# A minibinder for a twin-arginine translocation signal domain-containing protein

How can one small protein cover a greasy surface and also satisfy the charges around it? This site, on a twin-arginine translocation signal domain-containing protein from Candidatus Tectomicrobia, combines strands bearing small and hydrophobic side chains with arginine-rich loops. All structures and effects here are computed predictions, and real binding may differ.

Target: MSTEERLSRLERENRLLKRGFMGLAVAAAAAVLMGQAAPPRPPQPAAPAYAQLLRVKRLEIIGDNGVPVVILGQQRSYGHIAVTNPAGRALVSLGTTRSGKGFISTYDGRDIRLAAIGATREGAGAIVVYNAQGKNQVRIAENPQKKEGTITLFNAQGGVRAQWPQPQPVKPPAR

Starting binder: MATIKLKYELKGSPVEAIVTVEDKGDVTDLTIDIKYKGKTYTRDLRVYPFFDHTDYAYQLFDEDDEILDLIDSVLDQI

Predicted structure:
């Protein structure tokens, strides 16, 4: 999404919130003006309003440059939260996959994933930590054949350095 | 690098798409070129095959729902 598209979305949502406050402020100002009969009494501003419930499809926190840096939203009725840098790239993302499973990811700000919690293709939970190049470093996941938890360490070349429980060797074919 | 060509129908209108697939091991990079209702769209996605590969939505976080539906329909074909 472009910065202009993000700014426009933020301004729209901000205007909606301001209209609610504007209506309250106008009512309070009118009450003060009507109460100034002979001796003036100090105007009593309306108590600061708070929303007990806010129901929106999207809420954005903007940074000093007007670019959103925290986004709470939805797509296709699935919620998500994003924390972004000033260039609009994700740093932290929470949401769902198309199959309806939760997912959490962190990034280095240049599209390299650093850590992820989510579901495997088999539907089991997993946690992966990546190295600075975005390759696997540590994996906590189910062995899909045994349905047992594993912890795997990878070397810098992407090969398995260690795994617990230790894998059983594959028997060579009889010859 | 593989290229997948698709022709199908979405909501009564034809979709033509070309998906370029680059498998890099821990990640798969896709370039998706779509023609739909007289408009063209190009998007790049990074998929992590170990996880449920339908998690691309994090990378398209701010897309309009119609465009996201279109991209989803292309990914359903592959």
């Amino acid at each position: 999404m472009s910065t202009e598209e993000r700014l426009s979305r933020l301004e729209r949502e901000n205007r909606l919130l301001k209209r609610g406050f504007m209506g309250l402020a106008v009512a309070a100002a009118a009450a003060v003006l009507m109460g100034q009969a002979a001796p003036p009494r100090p105007p009593q501003p309306a108590a600061p309003a708070y929303a007990q419930l806010l129901r929106v499809k999207r809420l954005e926190i903007i940074g000093d440059n007007g670019v959103p840096v925290v986004i709470l939203g939805q797509q296709r009725s699935y919620g998500h939260i994003a924390v972004t840098n000033p260039a609009g790239r994700a740093l932290v993302s929470l949401g769902t996959t198309r199959s309806g499973k939760g997912f959490i990811s962190t990034y280095d700000g240049r599209d390299i994933r650093l850590a992820a919690i989510g579901a495997t293709r088999e539907g089991a939970g997993a946690i992966v930590v990546y190295n600075a190049q975005g390759k696997n470093q540590v994996r906590i996941a189910e062995n899909p054949q045994k349905k047992e938890g594993t912890i795997t360490l990878f070397n810098a070349q992407g090969g398995v350095r260690a795994q617990w429980p230790q894998p059983q060797p594959v028997k060579p074919p009889a010859r | 690098m593989a290229t997948i060509k698709l022709k199908y129908e979405l909501k009564g209108s034809p979709v033509e798409a070309i998906v370029t697939v680059e498998d890099k091991g821990d990640v798969t990079d896709l370039t998706i070129d779509i023609k739909y209702k007289g408009k063209t769209y190009t998007r790049d996605l990074r998929v992590y095959p170990f996880f449920d590969h339908t998690d691309y939505a994090y990378q398209l976080f701010d897309e309009d729902d119609e465009i996201l539906d279109l991209i989803d329909s292309v990914l359903d074909q592959i």

Each mutant alters the template, meaning the best binder so far. Mutations made together share their outcome.

## The loops flanking the first helix

Mutating phenylalanine 51 to arginine, phenylalanine 61 to aspartate, aspartate 62 to asparagine and leucine 68 to valine makes predicted binding much weaker. In the template, the two loop phenylalanines cover target patches around Val128 and Ile71. Charges probably suit these nonpolar surfaces poorly, but the mutant has no reliable pose to inspect.

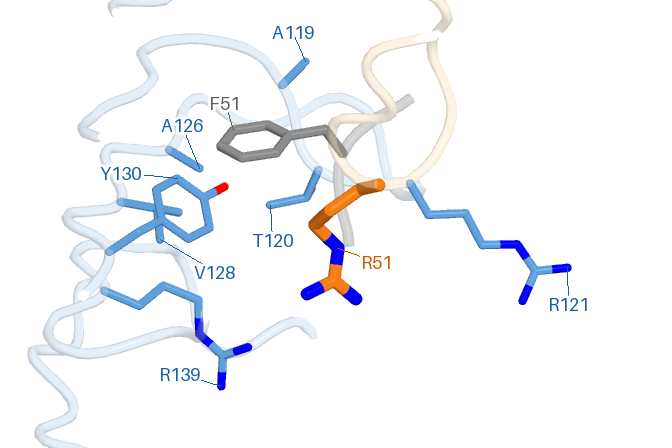
Phenylalanine 51 to arginine near target Ala126, Val128 and Arg139, with the old side chain gray, the new orange and target residues blue. Only one of the repeated predictions is pictured each time, with dashes for its possible hydrogen bonds; the text follows the consensus of the predictions, so the two can differ.

With valine 27 to phenylalanine, alanine 57 to serine, phenylalanine 61 to proline and aspartate 62 to asparagine, predicted affinity increases. The binder's Phe27 gives its loop a new contact with target Gly134, while Ser57 only grazes the surface. Its Pro61 leaves the target's Ile71 patch for Thr84, and Asn62 hydrogen-bonds to target Arg58 in place of a salt bridge. This becomes the template.

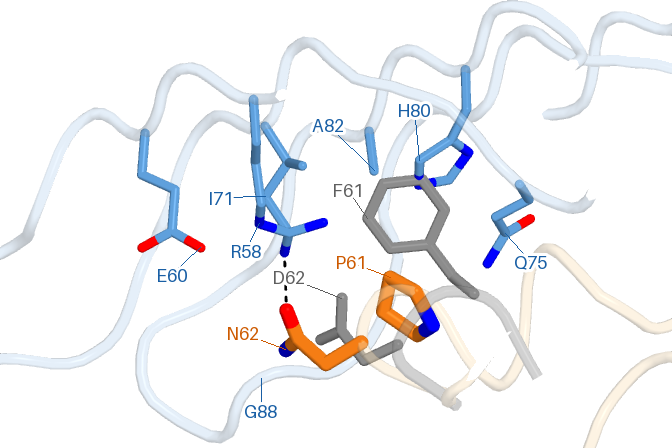
Phenylalanine 61 to proline and aspartate 62 to asparagine, near target Arg58, Ile71 and His80.

Changing lysine 24 to glutamine, threonine 54 to serine and tyrosine 58 to histidine is predicted to be beneficial. In the binder's first helix, Tyr58 lay against target Ser93 and Tyr107. The smaller histidine packs on target Gly95 and Phe103 and hydrogen-bonds to Ser93, Ser105 and the Thr96 backbone, plausibly suiting this partly polar surface. Binder Gln24 keeps its backbone bond, and Ser54 loosens contact with target Arg98. All three mutations are carried forward.

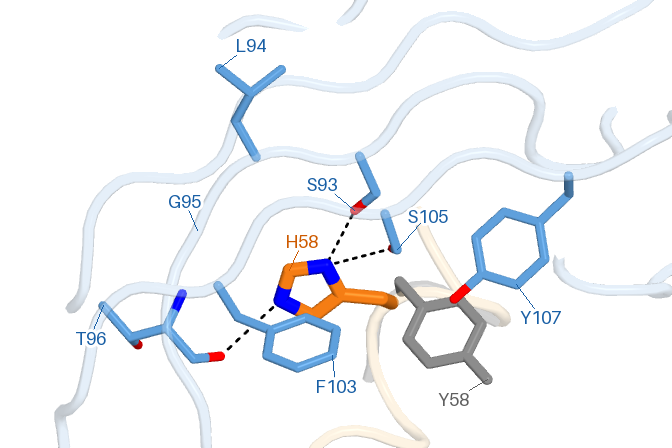
Tyrosine 58 to histidine beside target Ser93, Phe103 and Ser105.

## The aromatic loop and its neighbors

Predicted affinity falls sharply with aspartate 26 to asparagine, phenylalanine 51 to glutamate and glutamine 59 to phenylalanine. The pose shifts as binder Glu51 pairs with target Arg139, abandoning the ring's contacts with Phe103, Ala116, Gly118 and Val128. A salt bridge seems a poor substitute for that packing. The other two mutations lose contact with target Asn136 and Tyr107, respectively.

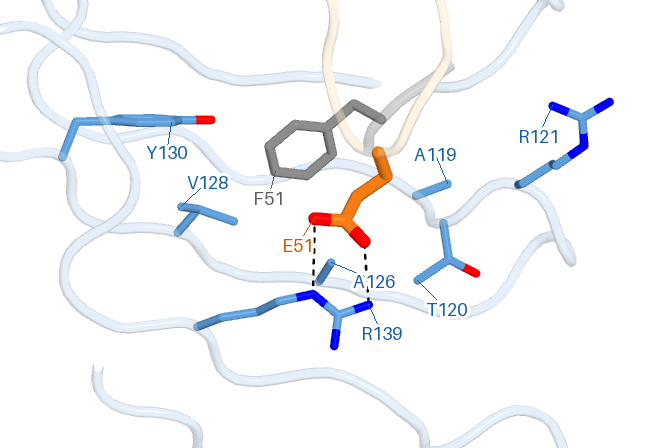
Phenylalanine 51 to glutamate near target Ala126, Val128 and Arg139.

The mutant carrying aspartate 26 to serine and aspartate 52 to asparagine is predicted to bind far more weakly. Binder Asp52, just before the first helix, hydrogen-bonds to target Thr97, Ser99 and the Ala119 backbone. Asparagine loses all of these despite its similar shape, suggesting that the carboxylate matters. Binder Ser26 also lets go of target Asn136.

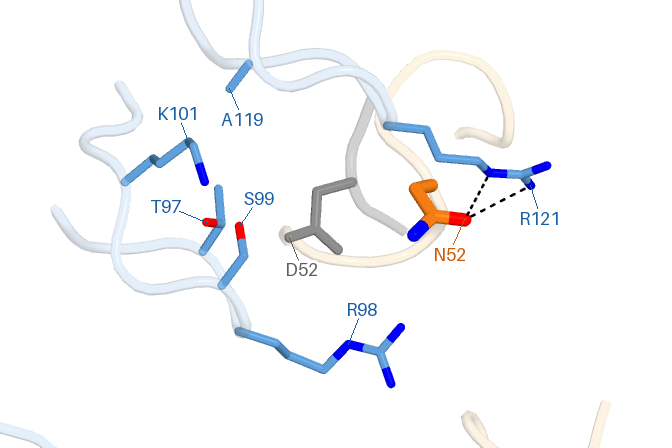
Aspartate 52 to asparagine near target Thr97, Ser99 and Arg121.

Combining phenylalanine 27 to leucine, phenylalanine 50 to tyrosine, proline 61 to lysine and aspartate 76 to glutamate is predicted to be strongly deleterious. Binder Leu27 loses target Lys135, Tyr50 loses target Ala126, and Lys61 leaves target Thr84 and Ala90 for Ile71 and Gly88. The glutamate keeps its salt bridge. Hydrogen bonds to target Gln75 and Arg76 also disappear, so the cost may be spread widely.

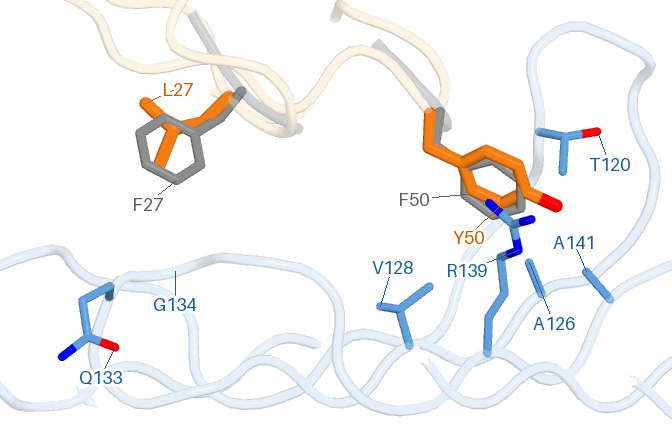
Phenylalanine 50 to tyrosine and phenylalanine 27 to leucine, near target Val128, Gly134 and Arg139.

## The helices and the target's polar rim

For histidine 53 to leucine with tyrosine 56 to lysine, predicted binding is much weaker. Position 53 of the binder has little contact either way. Its helix neighbor Tyr56 hydrogen-bonds to target Arg76, whereas lysine finds no steady partner and may be repelled by the arginines. Binder Ser57 loses its bond to that same arginine.

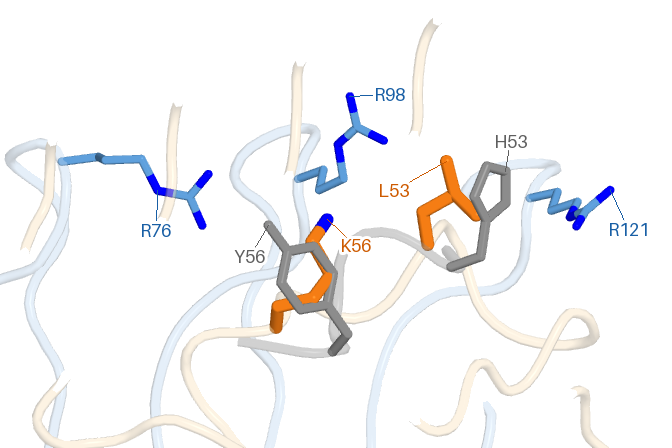
Histidine 53 to leucine and tyrosine 56 to lysine, near target Arg76 and Arg98.

Aspartate 26 to serine, phenylalanine 27 to histidine, arginine 46 to asparagine and aspartate 72 to glycine together lower predicted affinity. Glycine removes the second helix's salt bridges from position 72 to target Arg76 and Arg98, and may make that helix less stable. Binder Ser26 and His27 still reach the target's Gly134 to Asn136 loop, and strand position 46 remains marginal.

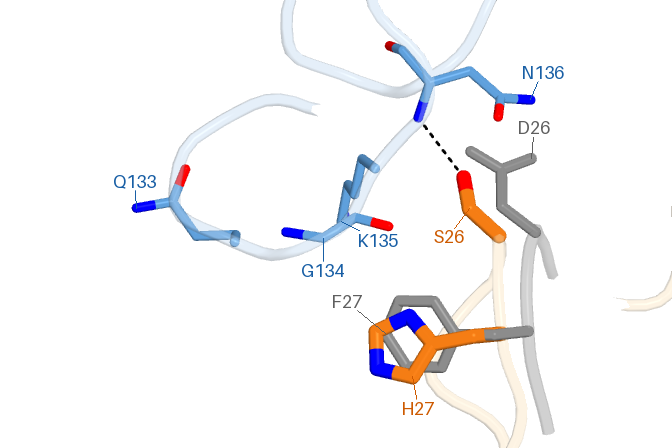
Aspartate 26 to serine and phenylalanine 27 to histidine, beside target Gly134, Lys135 and Asn136.

Tyrosine 48 to phenylalanine, aspartate 52 to serine and histidine 58 to tyrosine give weaker predicted binding. Binder Phe48 keeps the packing on target Arg113 and Tyr130, and Tyr58 makes extensive contact, though without histidine's bond to target Ser105. Binder Ser52 merely rests against target Thr97, so the missing aspartate hydrogen bonds are a plausible cause.

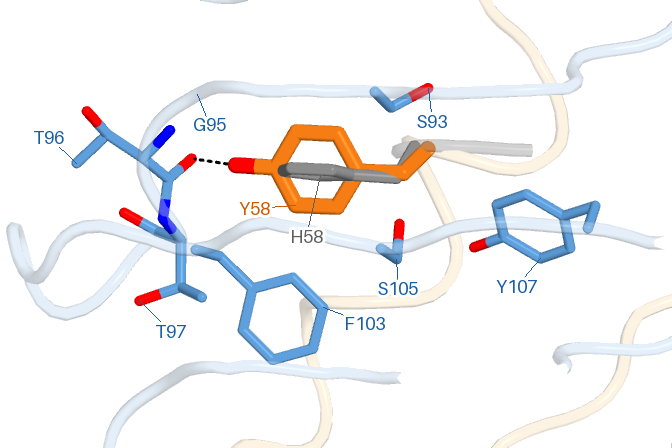
Histidine 58 to tyrosine near target Ser93, Thr96 and Phe103.

## The entry to the first helix

A large drop in predicted affinity follows aspartate 52 to tyrosine, histidine 53 to aspartate and serine 57 to leucine. Binder Tyr52 lies against target Arg121, giving up its hydrogen bonds. The new Asp53 reaches target Ser99, apparently without making up the loss. Leucine also cannot reproduce the serine hydroxyl's bonds to target Gln75 and Arg76.

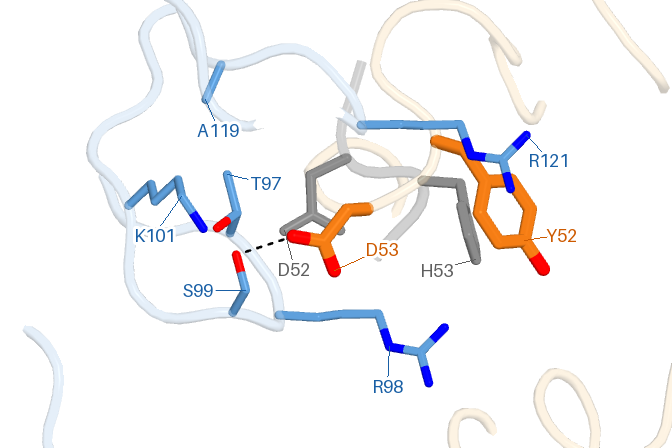
Aspartate 52 to tyrosine and histidine 53 to aspartate, near target Arg98, Ser99 and Arg121.

Proline 49 to leucine, phenylalanine 50 to alanine and aspartate 52 to arginine are jointly predicted to be highly deleterious. Alanine is too short to cover the surface formed by target Thr120, Ala126, Val128 and Ala141. Binder Leu49 loses a backbone bond to target Arg121, and Arg52 brings a like charge against that residue while forfeiting aspartate's hydrogen bonds.

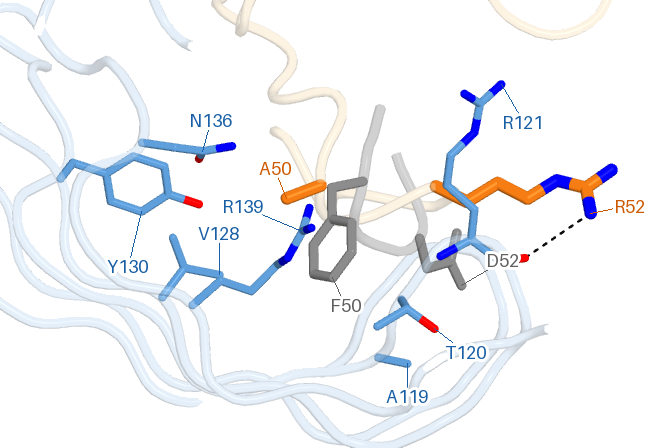
Phenylalanine 50 to alanine and aspartate 52 to arginine, near target Thr120, Arg121 and Val128.

## The ends of the first helix

With histidine 53 to proline and glutamine 59 to histidine, the binder is predicted to bind more tightly. Its His59 retains glutamine's packing on target Tyr107 and also reaches Asp111. Binder Pro53 makes no steady contact but may stabilize the helix's first turn, where Ser54 gains backbone bonds with target Arg76 and Arg98. Despite losing bonds to target Ala119 and Ser105, this is the new template.

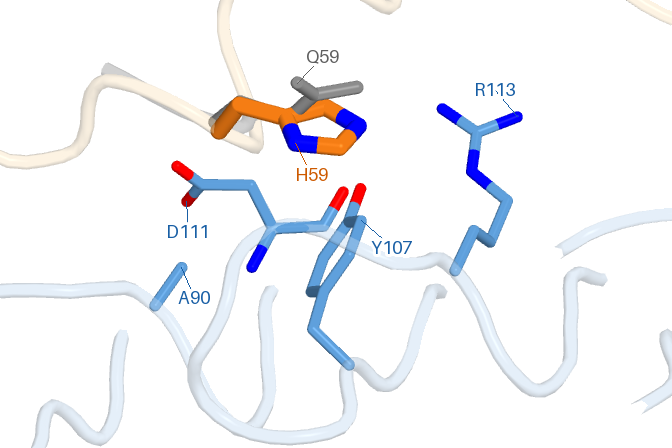
Glutamine 59 to histidine beside target Tyr107 and Asp111.

Predicted affinity decreases with glutamate 16 to lysine and histidine 59 to glutamine. Binder position 16 sits on a strand with no steady target contact. The restored glutamine still touches target Tyr107 but misses Asp111, consistent with a contribution from the histidine ring.

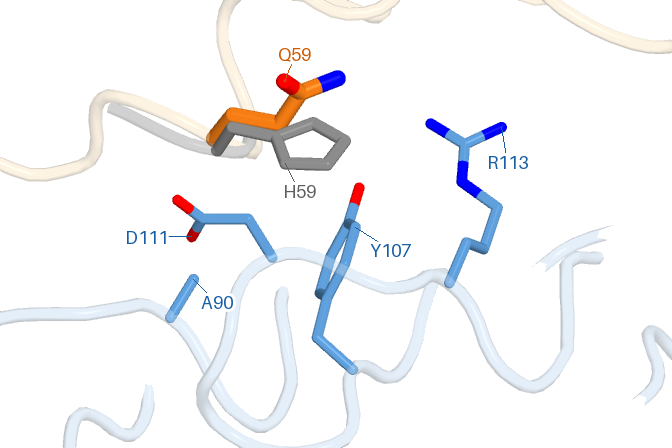
Histidine 59 to glutamine near target Tyr107 and Asp111.

Pairing threonine 20 to isoleucine with histidine 59 to glutamine makes predicted binding far weaker. Binder Gln59 now has no steady contact. Strand position 20 touches the target in neither form, so the contacts do not readily explain why this pairing costs more.

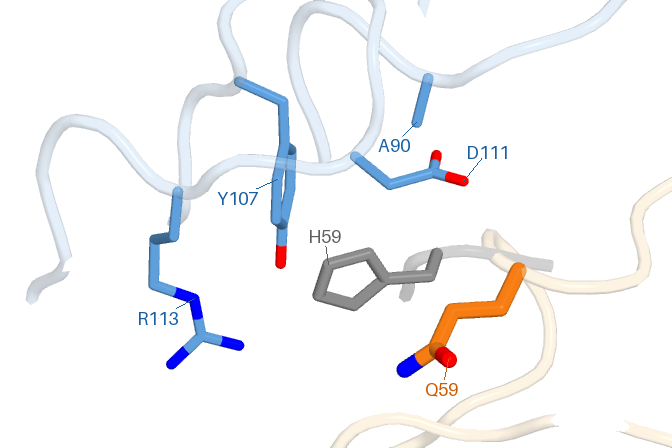
Histidine 59 to glutamine near target Ala90, Tyr107 and Asp111.

Serine 54 to valine, leucine 60 to alanine, proline 61 to alanine and aspartate 72 to lysine yield a mutant predicted to bind more weakly. Binder Lys72 replaces two salt bridges with a positive charge near target Arg76, a likely penalty. The valine trades hydrogen bonds for packing on target Phe103. The loop alanines lose contacts with target Gln75, Thr84 and Ala90, while gaining others at Arg58 and Ile71.

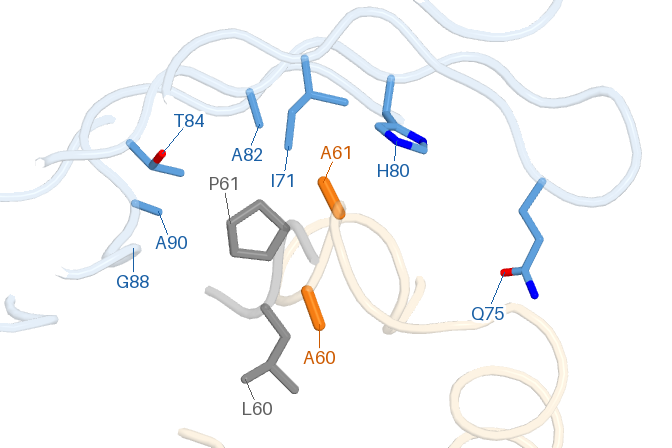
Proline 61 to alanine and leucine 60 to alanine, near target Gln75, Thr84 and Ala90.

## What the target asks of a binder

The best design is the template that introduced Pro53 and His59. Its modelled interface is confident, and its predicted binding is much stronger than the starting binder's.

Final binder: MATIKLKYELKGSPVEAIVTVEDQGDFTDLTIDIKYKGKTYTRDLRVYPFFDPSDYSHHLPNEDDEILDLIDSVLDQI

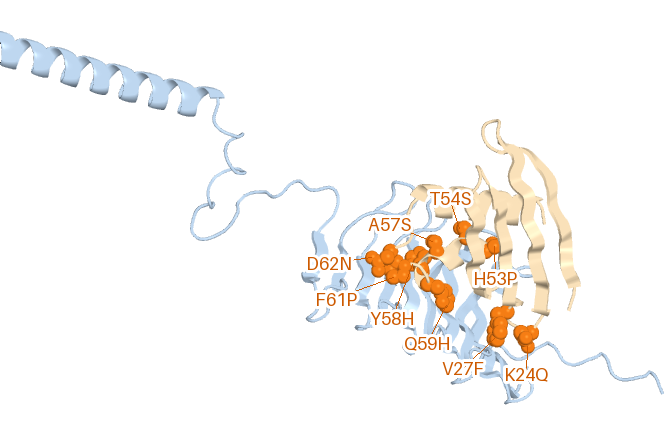
The final complex, with the target pale blue, the binder pale orange and side chains that differ from the start as orange spheres.

Although no mutation is tested alone, the predictions favor phenylalanines at binder positions 50 and 51 over the target's Ala126 and Val128 surface. They favor aspartate at 52 for target Thr97 and Ser99, and histidines at 58 and 59 against the strand face around target Ser93 and Tyr107.

At the rim, the preferred binder offers Tyr56 and Ser57 as hydrogen-bond partners for target Arg76, and acids at 72 and 76 for the target's arginines. Its Asp26 and Phe27 hold the target's Gly134 to Asn136 loop, and prolines are accommodated at 53 and 61. The predictions argue against charging or shrinking the central phenylalanines, replacing binder Asp52, or placing positive side chains near the arginine-rich loops.